# Reshaping a nanobody interface with an acyl carrier protein

The target was an actinomycete acyl carrier protein. Its mostly helical binding site combined a hydrophobic patch around L53, L56 and F60 with acidic residues, including E57, E63, D72 and E73, and a loop through P70 and I71.

Target sequence: MTEATRSTPTEVRTEEDVRESVTAIVTELAPNPEQIEGAGDSRLVEDLGFHSLALLELAFTLEDEFELPPIDETTARKIVTIDAVVEHVTGILRERGEMAS

Starting nanobody: DVQLVESGGGLVQAGGSLRLSCAASGFTFSTLAMYWGRQAPGKGREWVSGIEPSSGFIAYASSVKGRFTISRDNAKNTLYLQMNNLKPEDTALYYCAKTDVPLPGYAYWGQGTQVTVSS

The two are predicted to dock like this:
């Protein structure tokens, strides 16, 4: 009888777990959170009202929560919606082996 | 030349107060959002509080809300942080920052002022 060797402490998450966490963070920090009803395609600036200071706080919070490398300007320009945030975070976590496929 | 010079740090007992100042020069202070961050030993930099230039919008990290008050004096090009009811976990190097790009990696920080809160 082979026993599973799952004694590793590696945390893994599903895309749904990441989306839930990202959405909670965005909702807490958004100036206009009522627009999140559209969920993943809600735009951070145009729909949720993120101004310069709120974007900065969001970036700090995401980097701390998921231990992300600093988000560079080229990457940030592609992160326009909640979906794009989730995609960026899951991409980093998958590269680190922290996603449940 | 951009300069941000923090002052007002020091050693204080828990429950005490300090007021930090940040003197800014080399840019148009009145048009930029400004913020305070801090870095405790062995940790990354943490957002503390920010203030917009014209709207008066102010934000605080949950860990300091109700205890810290950010303010700015555009005529003096100075940013302030009033810290009340200080706790040992507030011990950190405190720095003010500006950024043209709203990302932590692109912020221009001052050298910082040390705040040490003893129990």
């Amino acid at each position: 009888m082979t026993e599973a060797t799952r004694s590793t402490p590696t945390e893994v998450r599903t895309e749904e777990d990441v989306r839930e966490s990202v959405t909670a963070i965005v909702t807490e920090l958004a100036p206009n959170p009522e627009q999140i009803e559209g969920a993943g395609d809600s735009r951070l600036v145009e729909d949720l009202g993120f101004h310069s200071l709120a974007l900065l706080e969001l970036a700090f919070t995401l980097e701390d929560e998921f231990e992300l490398p600093p988000i560079d300007e080229t990457t940030a320009r592609k992160i326009v919606t909640i979906d794009a945030v989730v995609e960026h975070v899951t991409g980093i976590l998958r590269e680190r082996g922290e996603m449940a496929s | 030349d951009v300069q941000l010079v923090e002052s007002g740090g020091g050693l204080v007992q828990a429950g005490g107060s300090l007021r930090l100042s940040c003197a800014a020069s080399g840019f148009t202070f009145s048009t930029l959002a400004m913020y305070w961050g801090r870095q405790a030993p062995g940790k990354g930099r943490e957002w503390v509080s920010g203030i917009e230039p014209s709207s008066g919008f102010i934000a605080y990290a949950s860990s300091v809300k109700g205890r810290f008050t950010i303010s700015r004096d555009n005529a003096k090009n100075t940013l302030y942080l009033q810290m009340n009811n200080l706790k040992p976990e507030d011990t950190a190097l405190y720095y003010c920052a500006k950024t043209d790009v709203p990302l932590p990696g692109y912020a221009y920080w001052g050298q910082g002022t040390q705040v040490t809160v003893s129990s």

All structures were predicted, and all binding outcomes were computed from them rather than measured. Numbering runs sequentially along each chain, not by an antibody scheme. Each mutant was made from, and compared with, the best design so far, called the baseline.

## 1. P104I/Y106N

Swapping in P104I/Y106N was predicted to weaken binding. In the baseline's CDR3, P104 lay against target L56, A59, F60 and E63, while Y106 met target D72 and E73 and hydrogen-bonded to the latter's backbone. The mutant could not be placed reliably, perhaps because both footholds were disturbed.

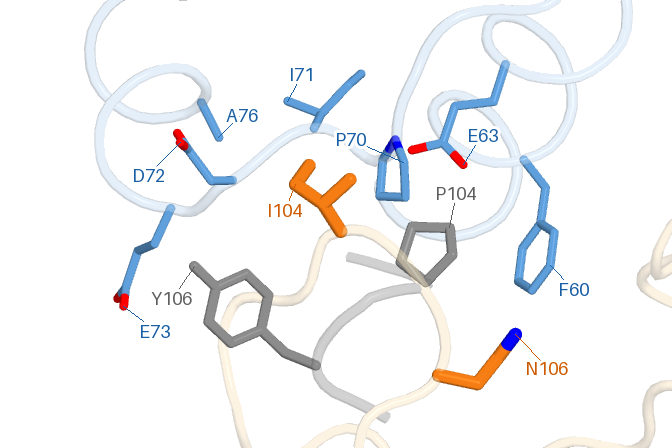
P104I/Y106N overlaid on the baseline pose near target F60, E63, D72 and E73, with old side chains gray, new ones orange and target residues blue. Here and below, any dashes link polar atoms that lie close in one sampled model; a bond that most other predictions lack is treated as absent in the text.

## 2. Y35V/V101K

In the models, Y35V/V101K seemed to bind less strongly than the baseline. Y35 in CDR1 had covered target L56 and F60, and V101 in CDR3 had touched target E73. No dependable pose emerged. Lysine might suit an acidic neighbor, but valine probably lacked the tyrosine's reach.

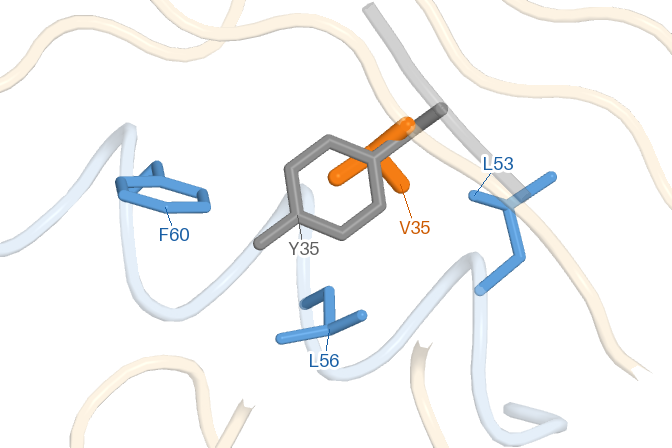
Y35V beside target L53, L56 and F60.

## 3. Y35D/V101L

The calculations indicated that Y35D/V101L disfavored complex formation. The mutant's placement was uncertain. Leucine kept binder position 101 hydrophobic, so the likelier culprit was aspartate, whose charge would be costly to bury against target L56 and F60.

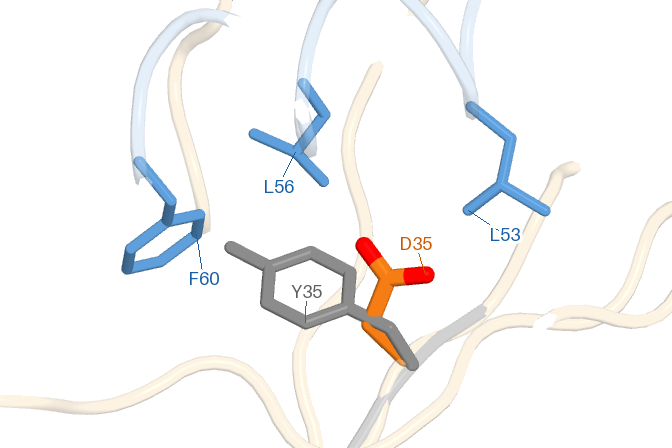
Y35D overlaid on the baseline pose near target L53, L56 and F60.

## 4. V101I/A107S

Introduced into CDR3, V101I/A107S was a predicted improvement. The larger I101 still leaned on target E73, and neither residue at binder position 107 made lasting contact. Framework W47 gained a hydrogen bond to target E57, possibly through a small shift in seating, though neither swap could be credited alone. Both were carried forward.

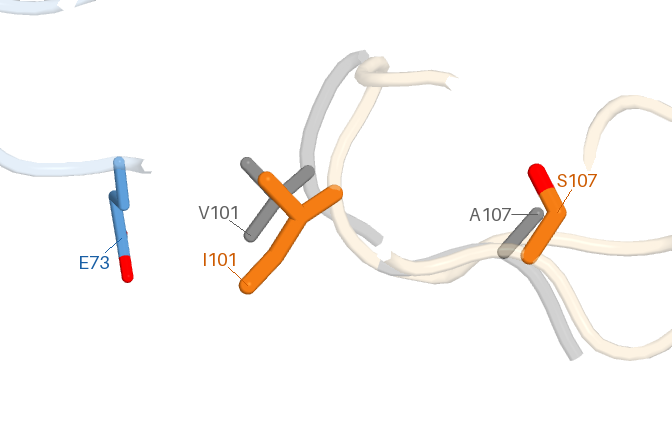
V101I/A107S with target E73.

## 5. E52L/L103H

For E52L/L103H, the computed consequence was a large loss of binding. E52 in CDR2 had hydrogen-bonded to the backbone of target L53, and L103 in CDR3 had nestled among target I71, D72, E73 and A76. No convincing pose remained. Leucine could not supply that bond, and the more polar histidine may have fitted the niche poorly.

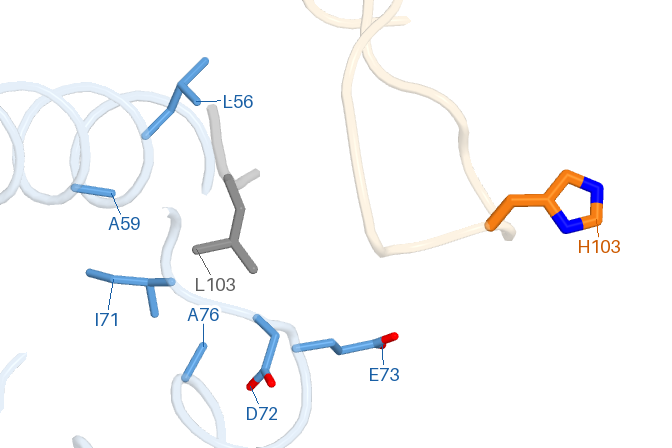
L103H overlaid on the baseline pose near target I71, D72, E73 and A76.

## 6. I101P/L103I

Upon I101P/L103I, the complex was predicted to form far less readily. Both binder residues had touched target E73, but their replacements could not be located with confidence. Proline may have distorted CDR3, or isoleucine's earlier branching may have spoiled the fit that leucine had.

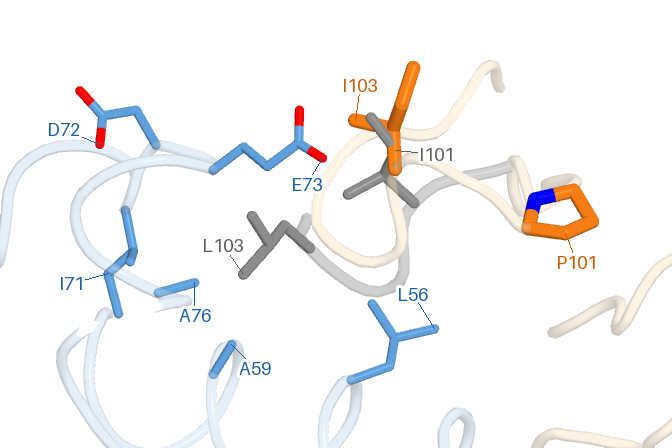
I101P/L103I overlaid on the baseline pose near target I71, D72, E73 and A76.

## 7. Y35M/Y106N

Swapping in Y35M/Y106N left a much weaker predicted binder. It removed one ring from target L56 and F60 and another from target D72 and E73. Without a trustworthy pose, I could only infer that flexible methionine and short asparagine were a poor substitute for those broad surfaces.

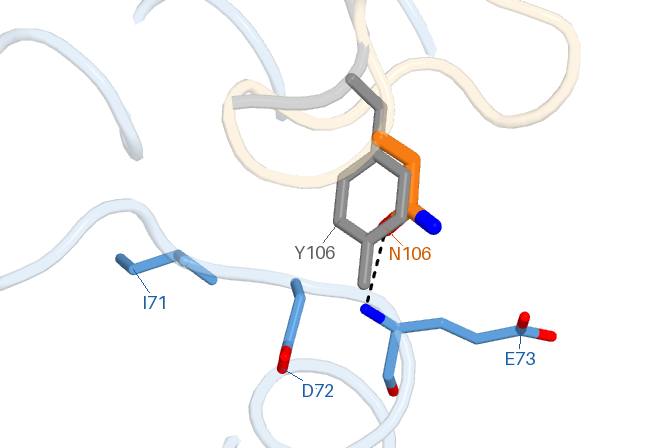
Y106N beside target I71, D72 and E73.

## 8. Y35E/L103V

Y35E/L103V appeared in the models to bind far less strongly than the baseline. Its pose was unresolved. Glutamate would bring charge to target L56 and F60, while valine would reach less far toward target I71 and A76, so either could have contributed.

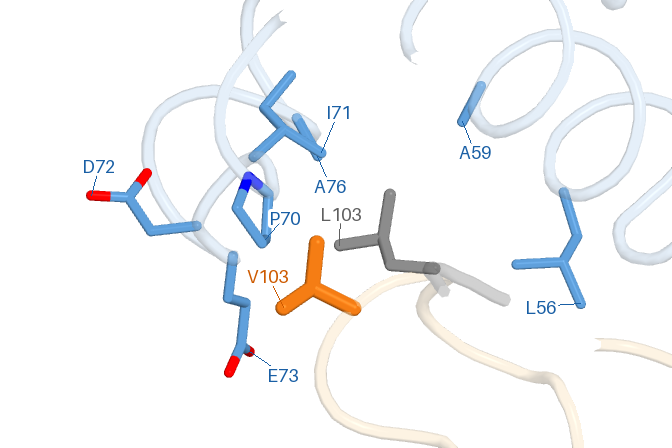
L103V beside target I71, D72, E73 and A76.

## 9. I51M/Y106F

The calculations indicated that I51M/Y106F disfavored binding. CDR2 position 51 only grazed target L53, before and after. Binder F106 still rested on target D72 and E73 but lost the backbone hydrogen bond. That suggested a role for the tyrosine hydroxyl, although an effect of methionine could not be excluded.

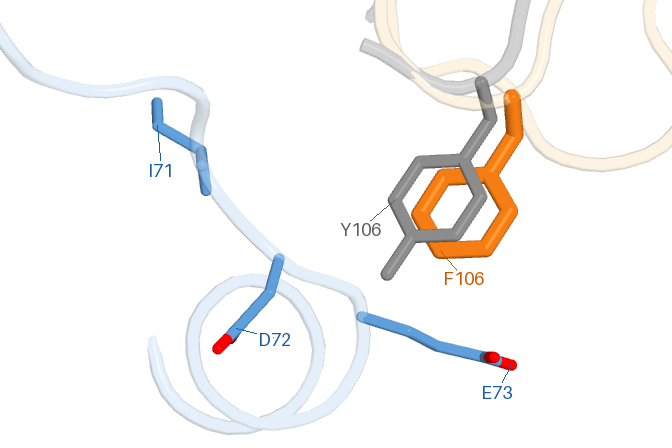
Y106F beside target I71, D72 and E73.

## 10. G50A/P104A

G50A/P104A was a setback for predicted binding. G50 in CDR2 had brushed target L53, and binder P104 had sat on the target helix around F60. The mutant found no reliable placement. An added methyl at position 50 may have crowded the interface, while losing proline may have loosened CDR3.

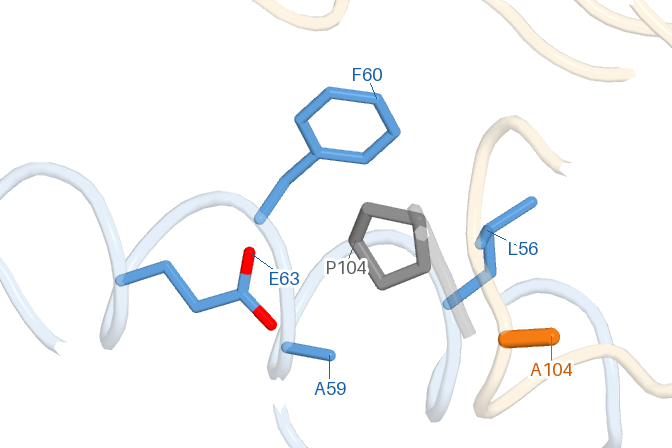
P104A overlaid on the baseline pose near target L56, A59, F60 and E63.

## 11. G105A

For G105A, the computed result was a gain in binding. This CDR3 glycine had made no persistent contact, whereas alanine lightly touched target P70 and I71. So little contact hardly explained the gain; alanine may also have steadied the binder's loop by restricting its backbone. This mutant became the baseline.

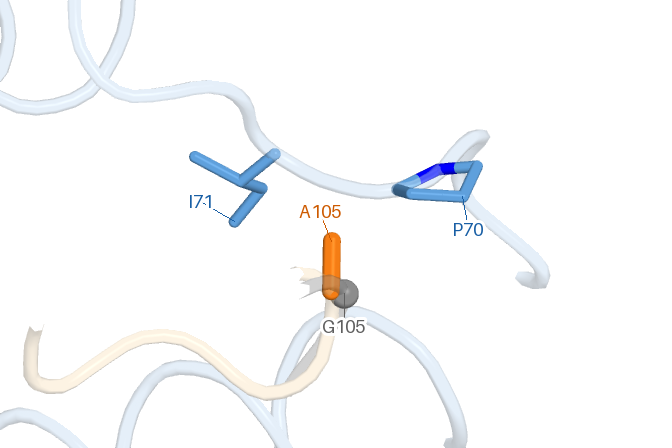
G105A beside target P70 and I71.

## 12. Y106K

Upon Y106K, the modelled complex formed less readily. Lysine only skimmed target E73, giving up the tyrosine's packing and hydrogen bond, and binder P104 lost contact with target E63. A positive charge apparently could not replace the ring and hydroxyl, even beside acidic residues.

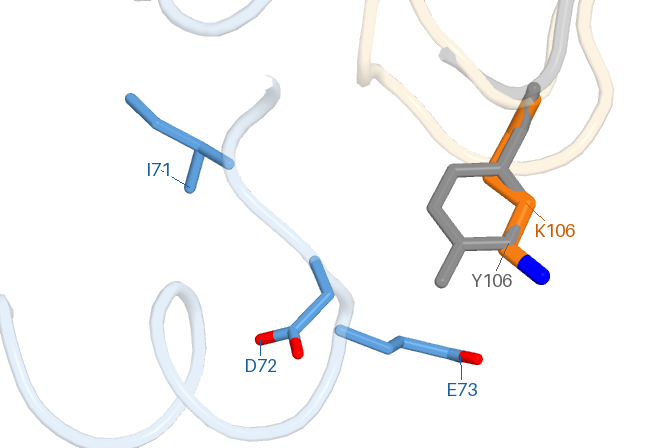
Y106K beside target I71, D72 and E73.

## 13. A33I/F57I

Swapping in A33I/F57I gave a stronger predicted binder. In CDR1, I33 reached target S52 and L53, where alanine had made no regular contact. In CDR2, I57 kept the phenylalanine's contacts with target H51 and L53. Binder A59 also met target L53, though binder E52 lost a hydrogen bond to target H51. Fuller hydrophobic enclosure of target L53 plausibly outweighed that loss, and both swaps joined the baseline.

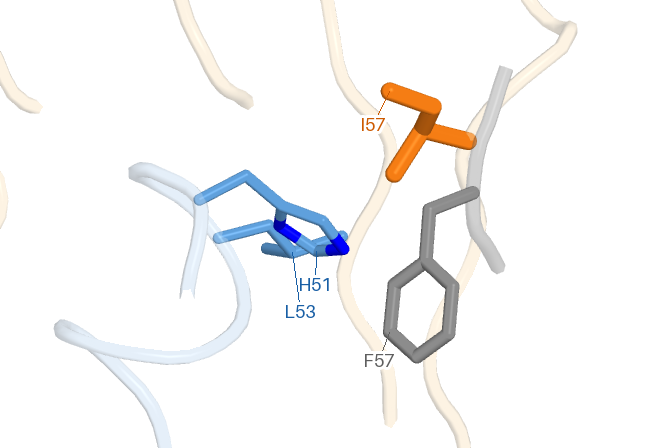
F57I beside target H51 and L53.

## 14. E52L/Y106F

In the models, E52L/Y106F seemed to bind less strongly than the baseline. The new side chains still touched target L53 and E73, respectively, but both backbone hydrogen bonds were gone. Packing thinned too: binder F106 lost target D72, binder I33 lost target L53, and binder L103 lost target E73. The polar groups may have held their neighbors in register.

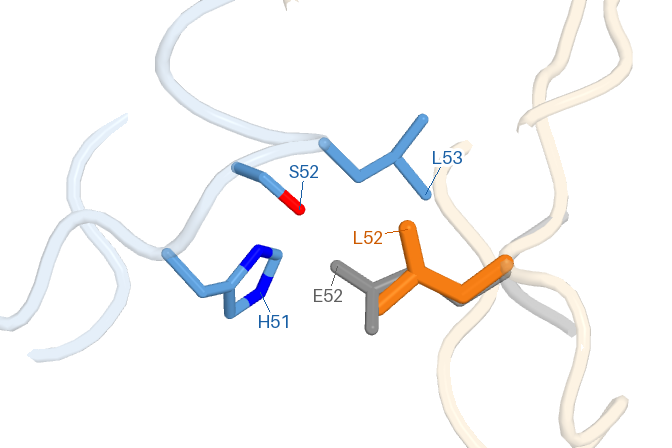
E52L beside target H51, S52 and L53.

## 15. G50H

The calculations indicated that G50H strongly disfavored complex formation. The binder's glycine had made only glancing contact with target L53, yet replacing it left no credible pose. There was probably no room for a ring there.

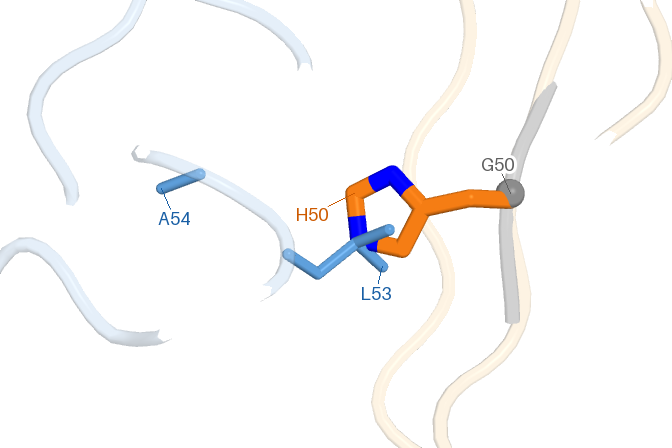
G50H overlaid on the baseline pose near target L53 and A54.

## 16. I57D/Y106N

I57D/Y106N was a major setback for predicted binding. Binder D57 scarcely reached target H51 and L53, binder N106 kept none of the tyrosine's steady contacts, and binder L103 lost target I71. Short, polar side chains appeared to loosen both ends of the interface.

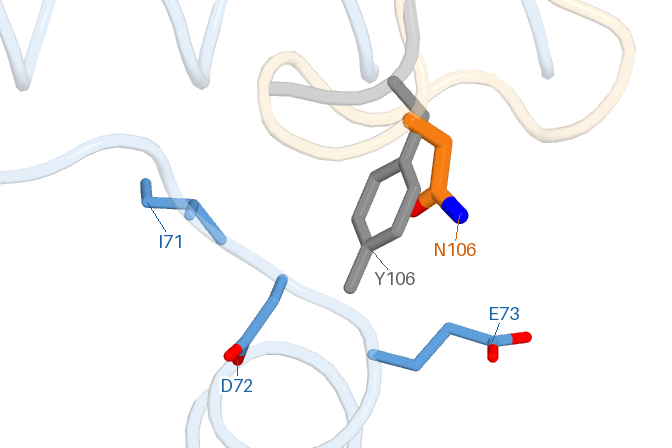
Y106N beside target I71, D72 and E73.

## What this target wants

The best design was mutant 13, carrying A33I/F57I/V101I/G105A/A107S. Its predicted binding was far better than the start's, and its interface was modelled with confidence.

Final sequence: DVQLVESGGGLVQAGGSLRLSCAASGFTFSTLIMYWGRQAPGKGREWVSGIEPSSGIIAYASSVKGRFTISRDNAKNTLYLQMNNLKPEDTALYYCAKTDIPLPAYSYWGQGTQVTVSS

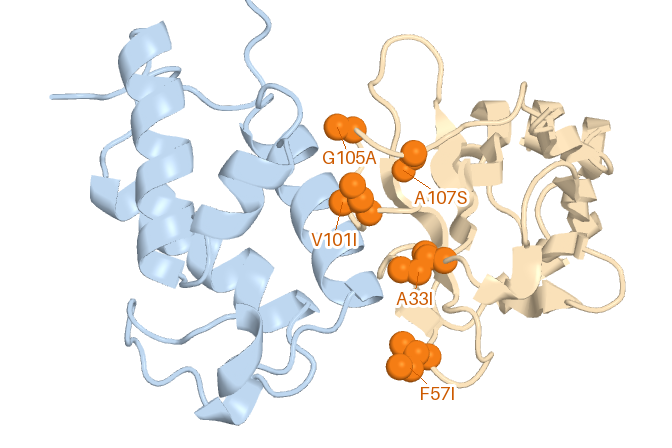
The final complex, with the target pale blue, the binder pale orange and side chains that differ from the start as orange spheres.

The predictions favored hydrophobic cover around target L53, supplied by binder I33, I57 and A59. Target F60 was surrounded by binder Y35 and P104 and framework R45, W47 and W109, with W47 also hydrogen-bonding to target E57. In CDR3, the favored arrangement had I101 against target E73, P102 against target S52 and L56, L103 among target I71 to A76, and alanine rather than glycine at 105.

The models also favored side chains able to hydrogen-bond to the target's backbone: binder E52 to target L53, and binder Y106 to target E73.

They argued most directly against histidine at binder position 50 and lysine at 106. Acidic residues at binder positions 35 or 57, and any tested replacement of binder Y35, E52, L103 or P104, also accompanied weaker predicted binding, though always alongside a second swap.